# Shaping a minibinder against a HipA N-terminal subdomain 1 domain-containing protein

Our target was a HipA N-terminal subdomain 1 domain-containing protein from Bacteria candidate phyla.

Target sequence: MNTLHYKVIYRNGDKIPVEIANFYRDDNGNFVFEYKEQPKYEFPGFDASIKKYKNDHLWEQISFRVPNNIRNQFPNVPPEELLKETGGKLVTDHFEFQFVESV

Starting binder: MKEYYKNLVIELYKAYDKNVDEKIVDKYVDYLLKGGNPYDLKKKGMLPPELTVIYAIVYQDIKNDQ

Here is the predicted structure of the unmutated complex.
Amino acid sequence: MNTLHYKVIYRNGDKIPVEIANFYRDDNGNFVFEYKEQPKYEFPGFDASIKKYKNDHLWEQISFRVPNNIRNQFPNVPPEELLKETGGKLVTDHFEFQFVESV
Amino acid sequence: MKEYYKNLVIELYKAYDKNVDEKIVDKYVDYLLKGGNPYDLKKKGMLPPELTVIYAIVYQDIKNDQ
Repeated sequence: MNTLHYKVIYRNGDKIPVEIANFYRDDNGNFVFEYKEQPKYEFPGFDASIKKYKNDHLWEQISFRVPNNIRNQFPNVPPEELLKETGGKLVTDHFEFQFVESV
Repeated sequence: MKEYYKNLVIELYKAYDKNVDEKIVDKYVDYLLKGGNPYDLKKKGMLPPELTVIYAIVYQDIKNDQ
């Protein structure tokens, strides 16, 4: 069964990290980005006025966080799985993806 | 500050292996600082999808810093 699930975290230096959303795959294989209640920060491309986003393919604002050179090294691994290893961190913002282990 | 955000955009262009057009970056950073949504530029055909993500990241950073 699909075990892909990440917490989306905003971590700005020494400040307390803030969990803003969950990013996961549902039972039908669709990608879901779901904000927590009243998220303190918005993720690029996802207006917080919409709480839950669903799509049959990975959004570019998430896949961009896995650089092309890493994707080319692992062409048989989908980018959403590579997030587990990289955390999806960019030097230009404070978002990261924290993998949630399944039971 | 405009120069700070221009430098962030340029850094993302380089990380995404895109050629930097300084005039275009300058214009679109101005647009972002005025509150312009980069997805509106994409809808108008003014910004390719892969570049739109770059400006969306910086746009959100501007908003989160305010």

Every structure and effect you will meet here is a model's prediction, plausible but never measured.

## A binder loop and the target's Glu42 and Thr92

We begin with N19D. With this swap, the predicted interaction was undisturbed. Neither Asn nor Asp at this binder loop position made steady contact with the target, so we kept the starting design.

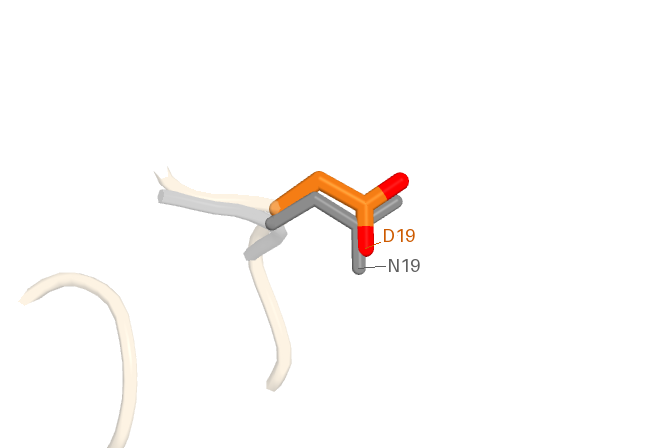
N19D, with the old side chain gray and the new one orange; target residues, blue in these close-ups, are too distant to appear. Throughout, dashed lines are the polar contacts of just the one model drawn; the text goes by what most predictions agree on, which may be fewer bonds.

Introduced together, L8K and Q60W improved the predicted affinity, giving a new running best. In the binder's helix 1, Lys8 packed against the target's Thr92 as leucine had, but added a hydrogen bond to its backbone. In helix 4, Trp60 preserved glutamine's packing along the target's Glu42, Phe43 and Pro44, hydrogen-bonded to Glu42 and reached Gly45. Either swap could have helped.

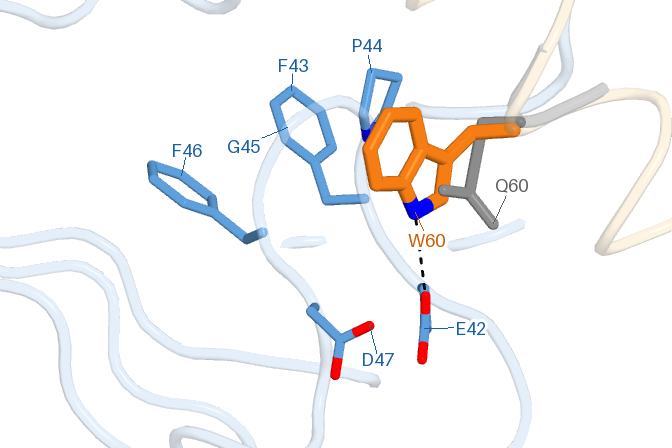
Q60W beside the target's stretch from Glu42 to Asp47.

With K63Y present, the binder's predicted hold loosened sharply. Lys63, in its helix 4, had formed a salt bridge with the target's Glu42, and the variant could not be placed reliably. Tyrosine has no positive charge, which probably mattered.

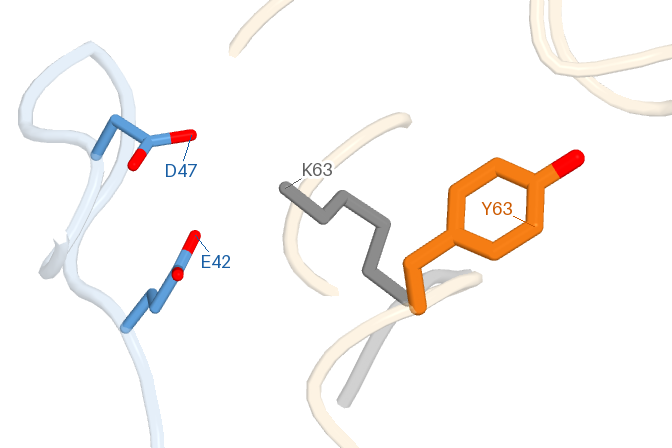
K63Y laid onto the earlier pose, near the target's Glu42 and Asp47.

For E11D, the prediction was unchanged binding. The binder's Glu11 had rested on the target's Val91 and Thr92, while the shorter aspartate only grazed Thr92. That packing was apparently dispensable, but Glu11 stayed.

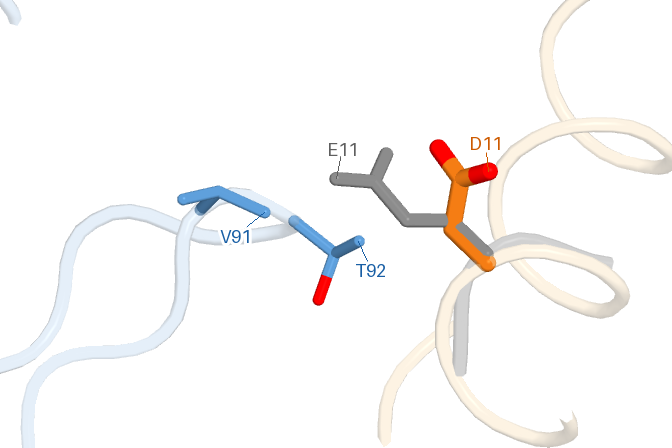
E11D next to the target's Val91 and Thr92.

## Around the target's Phe64

The variant carrying L12K and I57P was predicted to bind far more weakly than the running best, with no dependable pose. The binder's Leu12 had touched the target's Thr92, and its Ile57 had nestled among the target's Pro44, Phe64, Leu90 and Asp93. Either a charge at position 12 or a helix-breaking proline in helix 4 could have been responsible.

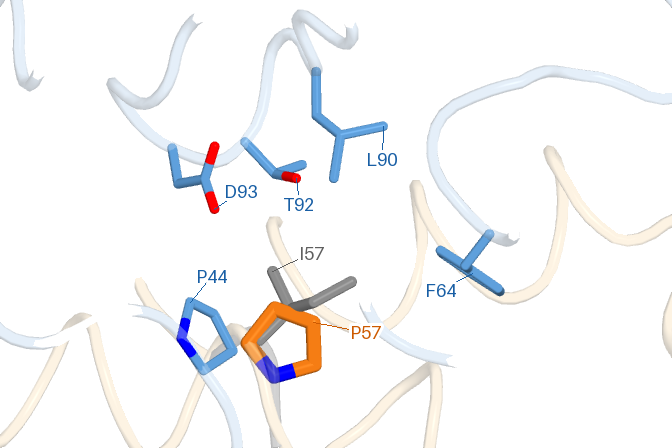
I57P laid onto the earlier pose, among the target's Pro44, Phe64, Leu90, Thr92 and Asp93.

Introduced into the running best, A15D and Y16G produced a predicted gain in binding, and both were carried forward. Notice the trade in helix 1. Tyr16 had packed against the target's Phe64 and hydrogen-bonded to its backbone, whereas glycine merely brushed Phe64 and Asn68. But Asp15 met Phe64, as alanine had not, the binder's Leu12 joined it, and its Asp17 hydrogen-bonded to the target's Asn68. Perhaps removing the ring let these neighbors settle closer.

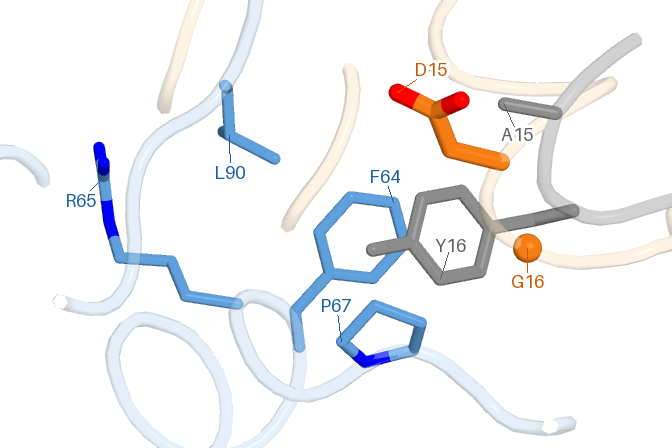
Y16G and A15D near the target's Phe64, Arg65, Pro67 and Leu90.

## The target's loops and helices

Next came K8L with W60Q. Due to these reversions, the modelled interaction was badly undermined. The binder's Leu8 lacked lysine's hydrogen bond to the target's Thr92, and its Gln60 fell short of the target's Gly45. Elsewhere, the binder's Glu11 left Thr92 and its Asp15 left Phe64, suggesting a wider disturbance.

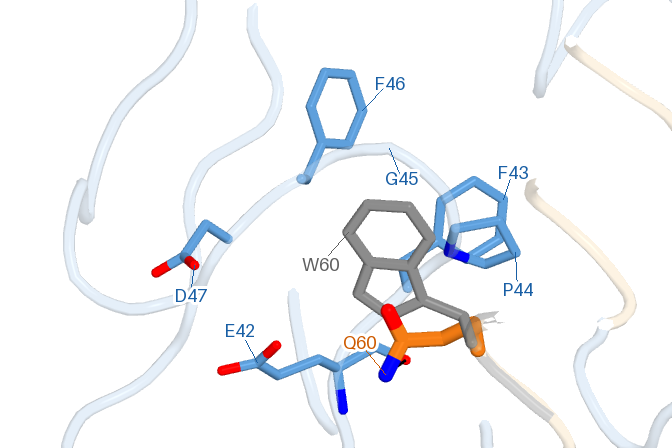
W60Q along the target's Glu42 to Asp47.

Put into the binder, D17E and V53S severely compromised the predicted affinity, and the pose became uncertain. The binder's Asp17 had bonded to the target's Asn68, and its Val53 had lain against the target's Glu60, Gln61 and Phe64. Glutamate might overshoot that bond, and serine offers little nonpolar surface, but we cannot separate the two.

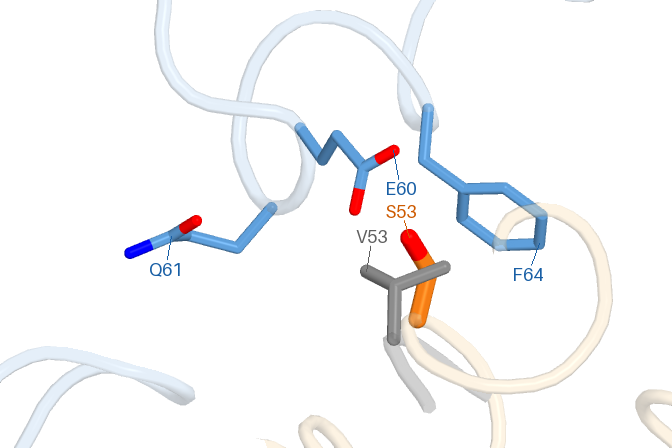
V53S facing the target's Glu60, Gln61 and Phe64.

Once L12R and D15S were present, the computed hold loosened greatly, leaving no trustworthy placement. Both original binder residues had touched the target's Phe64, with Leu12 also reaching Thr92. A charge may suit position 12 poorly, although arginine, like lysine earlier, came with another swap.

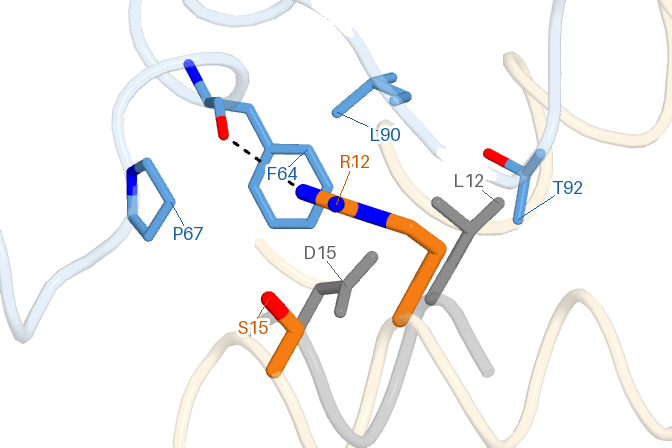
L12R and D15S near the target's Phe64, Pro67, Leu90 and Thr92.

For W60Q alone, predicted binding weakened relative to the running best. Glutamine still hydrogen-bonded to the backbone of the target's Glu42, but the Gly45 contact disappeared, as did the salt bridge from the binder's Lys63. So tryptophan helped in its own right, probably by covering more of this loop. The larger loss when K8L accompanied this swap suggests that Lys8 helped too.

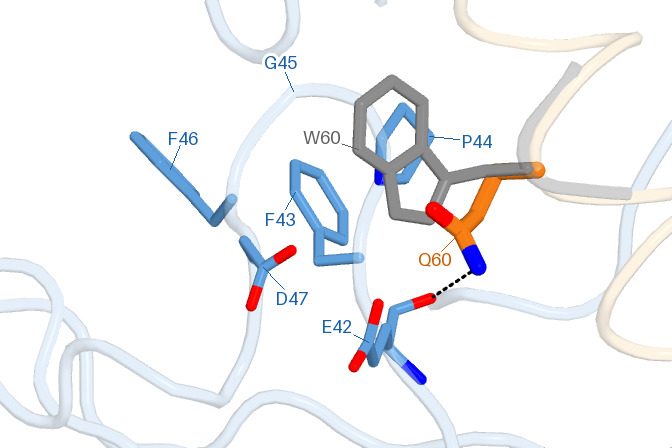
W60Q beside the target's Glu42, Phe43, Pro44 and Gly45.

## The binder's helices and their target neighbors

The A56D and D61E variant was a much weaker predicted binder than the running best, and the model could not settle on its position. In helix 4, Ala56 had just reached the target's Pro44, and Asp61 had skimmed its Thr92 and Asp93. An acid against the proline ring, or a longer acid near Asp93, could have been unfavorable.

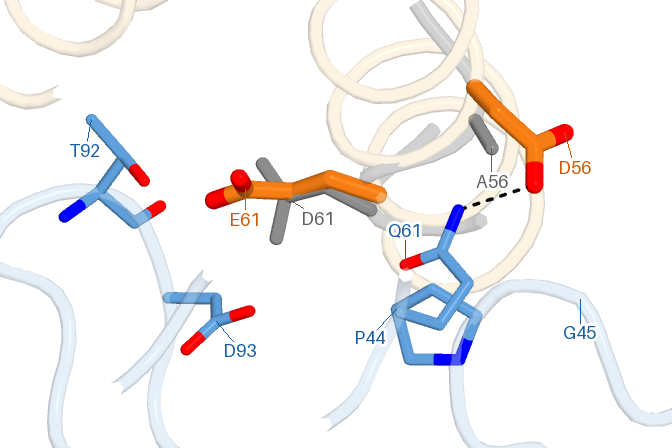
A56D and D61E with the target's Pro44, Gly45, Gln61, Thr92 and Asp93.

Added to the running best, E11L and I57E produced a large predicted loss of binding and no convincing pose. The binder's Glu11 had contacted the target's Val91 and Thr92, and its Ile57 the target's Pro44, Phe64 and Leu90. Burying a charge among those nonpolar side chains seems the likelier problem, though this trial did not isolate it.

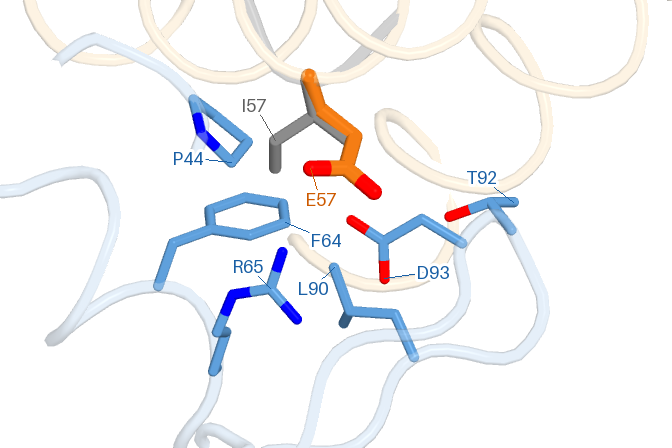
I57E laid onto the earlier pose, with the target's Pro44, Phe64, Arg65, Leu90, Thr92 and Asp93.

Owing to L12Y and I54F, the predicted interaction was heavily undermined. Yet the binder's Tyr12 kept leucine's contacts, reached the target's Leu90 and hydrogen-bonded to Thr92, while its Phe54 met the target's Phe64 as isoleucine had. Now look farther out: the binder's Glu11, Asp15 and Asp17 lost their contacts with Thr92, Phe64 and Asn68, respectively. The larger rings may have pushed the neighboring residues away.

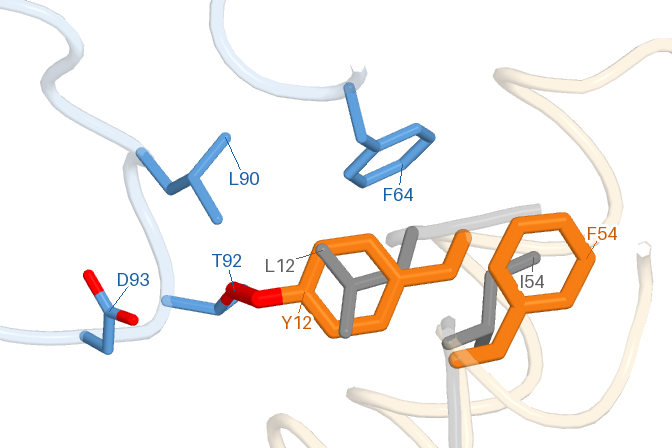
L12Y and I54F near the target's Phe64, Leu90, Thr92 and Asp93.

## The target's loops at Tyr41 and Thr92

Introduced into the binder, Y39K and N64H left the predicted affinity deeply compromised and the pose unresolved. Tyr39, in helix 3, had touched the target's Gly45. Asn64, in helix 4, had leaned on the target's Tyr41 and hydrogen-bonded to the Glu42 backbone, a geometry histidine might not reproduce. Either swap could explain the loss.

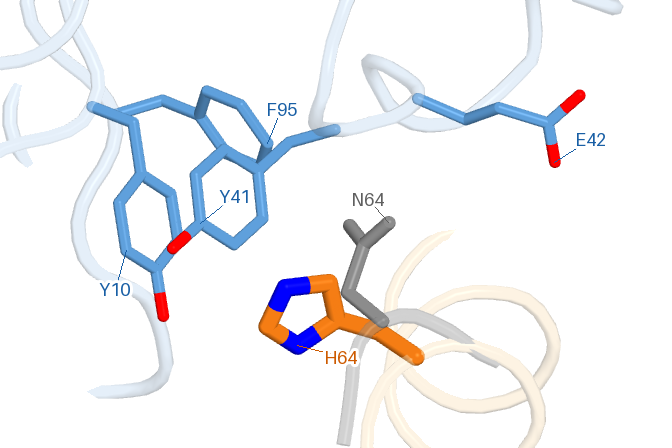
N64H among the target's Tyr10, Tyr41, Glu42 and Phe95.

With K8R in place, the modelled hold slackened drastically, and no reliable pose emerged. Arginine kept the positive charge, so charge alone was evidently insufficient. Its broad, flat tip may fit poorly where the binder's Lys8 had bonded to the backbone of the target's Thr92.

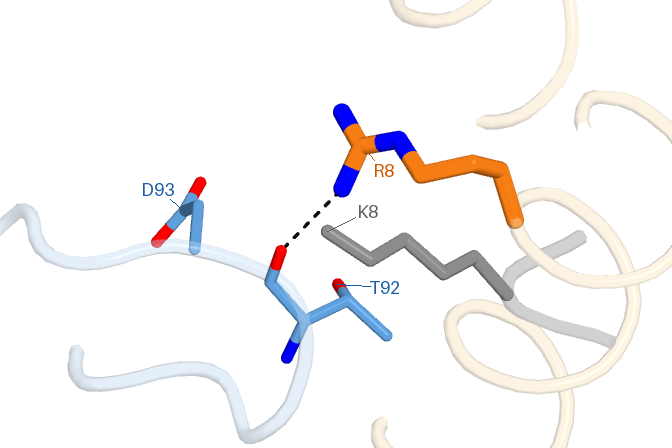
K8R beside the target's Thr92 and Asp93.

For E11Q, predicted binding improved, and this became the running best. The binder's Gln11 sat against the target's Val91 and Thr92 just as glutamate had, so the contacts do not explain the gain. Shedding a negative charge may have helped, which would fit aspartate making no difference.

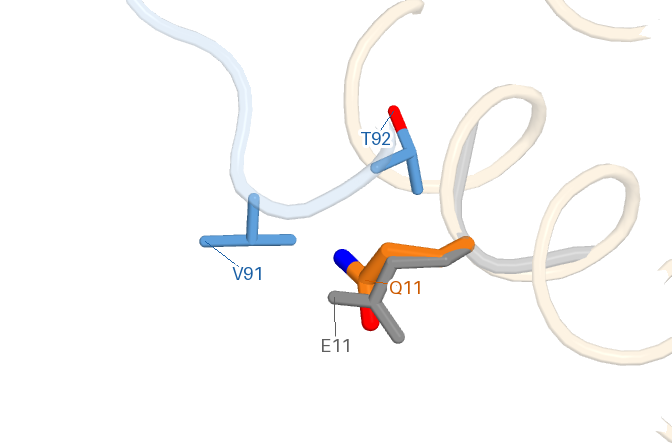
E11Q next to the target's Val91 and Thr92.

The variant with A56V and D61T was a stronger predicted binder than the running best, and we kept both swaps. The binder's Val56 packed against the target's Pro44, which alanine had scarcely reached. Its Thr61, like aspartate, only grazed the target's Thr92 and Asp93, but without a potentially repulsive charge. The binder's Leu12 also gained Leu90, while its Tyr39 left Gly45. Neither swap can claim the credit alone.

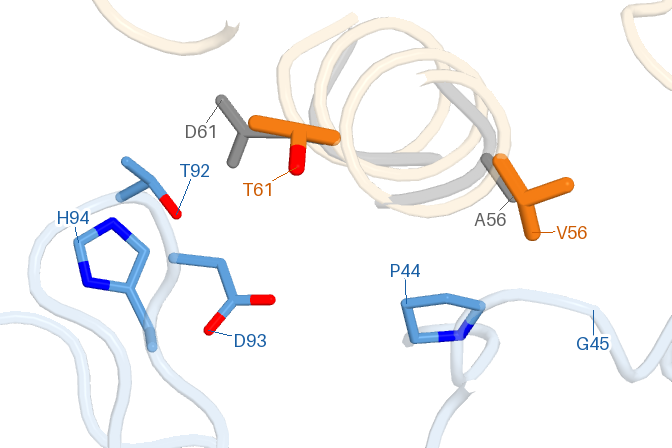
D61T and A56V with the target's Pro44, Gly45, Thr92, Asp93 and His94.

## What this target wants

The best design overall carried L8K, E11Q, A15D, Y16G, A56V, Q60W and D61T. It was predicted to bind far better than the start, with a confidently modelled interface.

Final binder: MKEYYKNKVIQLYKDGDKNVDEKIVDKYVDYLLKGGNPYDLKKKGMLPPELTVIYVIVYWTIKNDQ

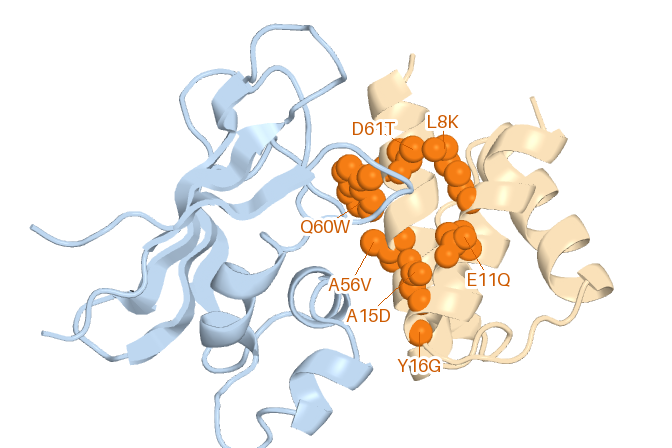
The final complex, with the target pale blue, the binder pale orange and side chains that differ from the start as orange spheres.

So what do the predictions favor? At the center, they favor aliphatic side chains at binder positions 12, 53, 54, 56 and 57, covering the target's Pro44, Phe64 and Leu90. Along the target's Tyr41 to Gly45 loop, they favor a broad tryptophan at 60, a salt-bridging lysine at 63 and a hydrogen-bonding asparagine at 64.

By the target's Thr92, they favor lysine at binder position 8, neutral glutamine at 11 and possibly threonine at 61. Near its Phe64 and Asn68, they favor the binder's Asp15 and Gly16 as a pair, with Asp17 supplying a hydrogen bond.

They argue against arginine at 8, glutamine at 60 and tyrosine at 63. More tentatively, since those swaps came in pairs, they argue against charges, proline, serine or bulky rings in the aliphatic center.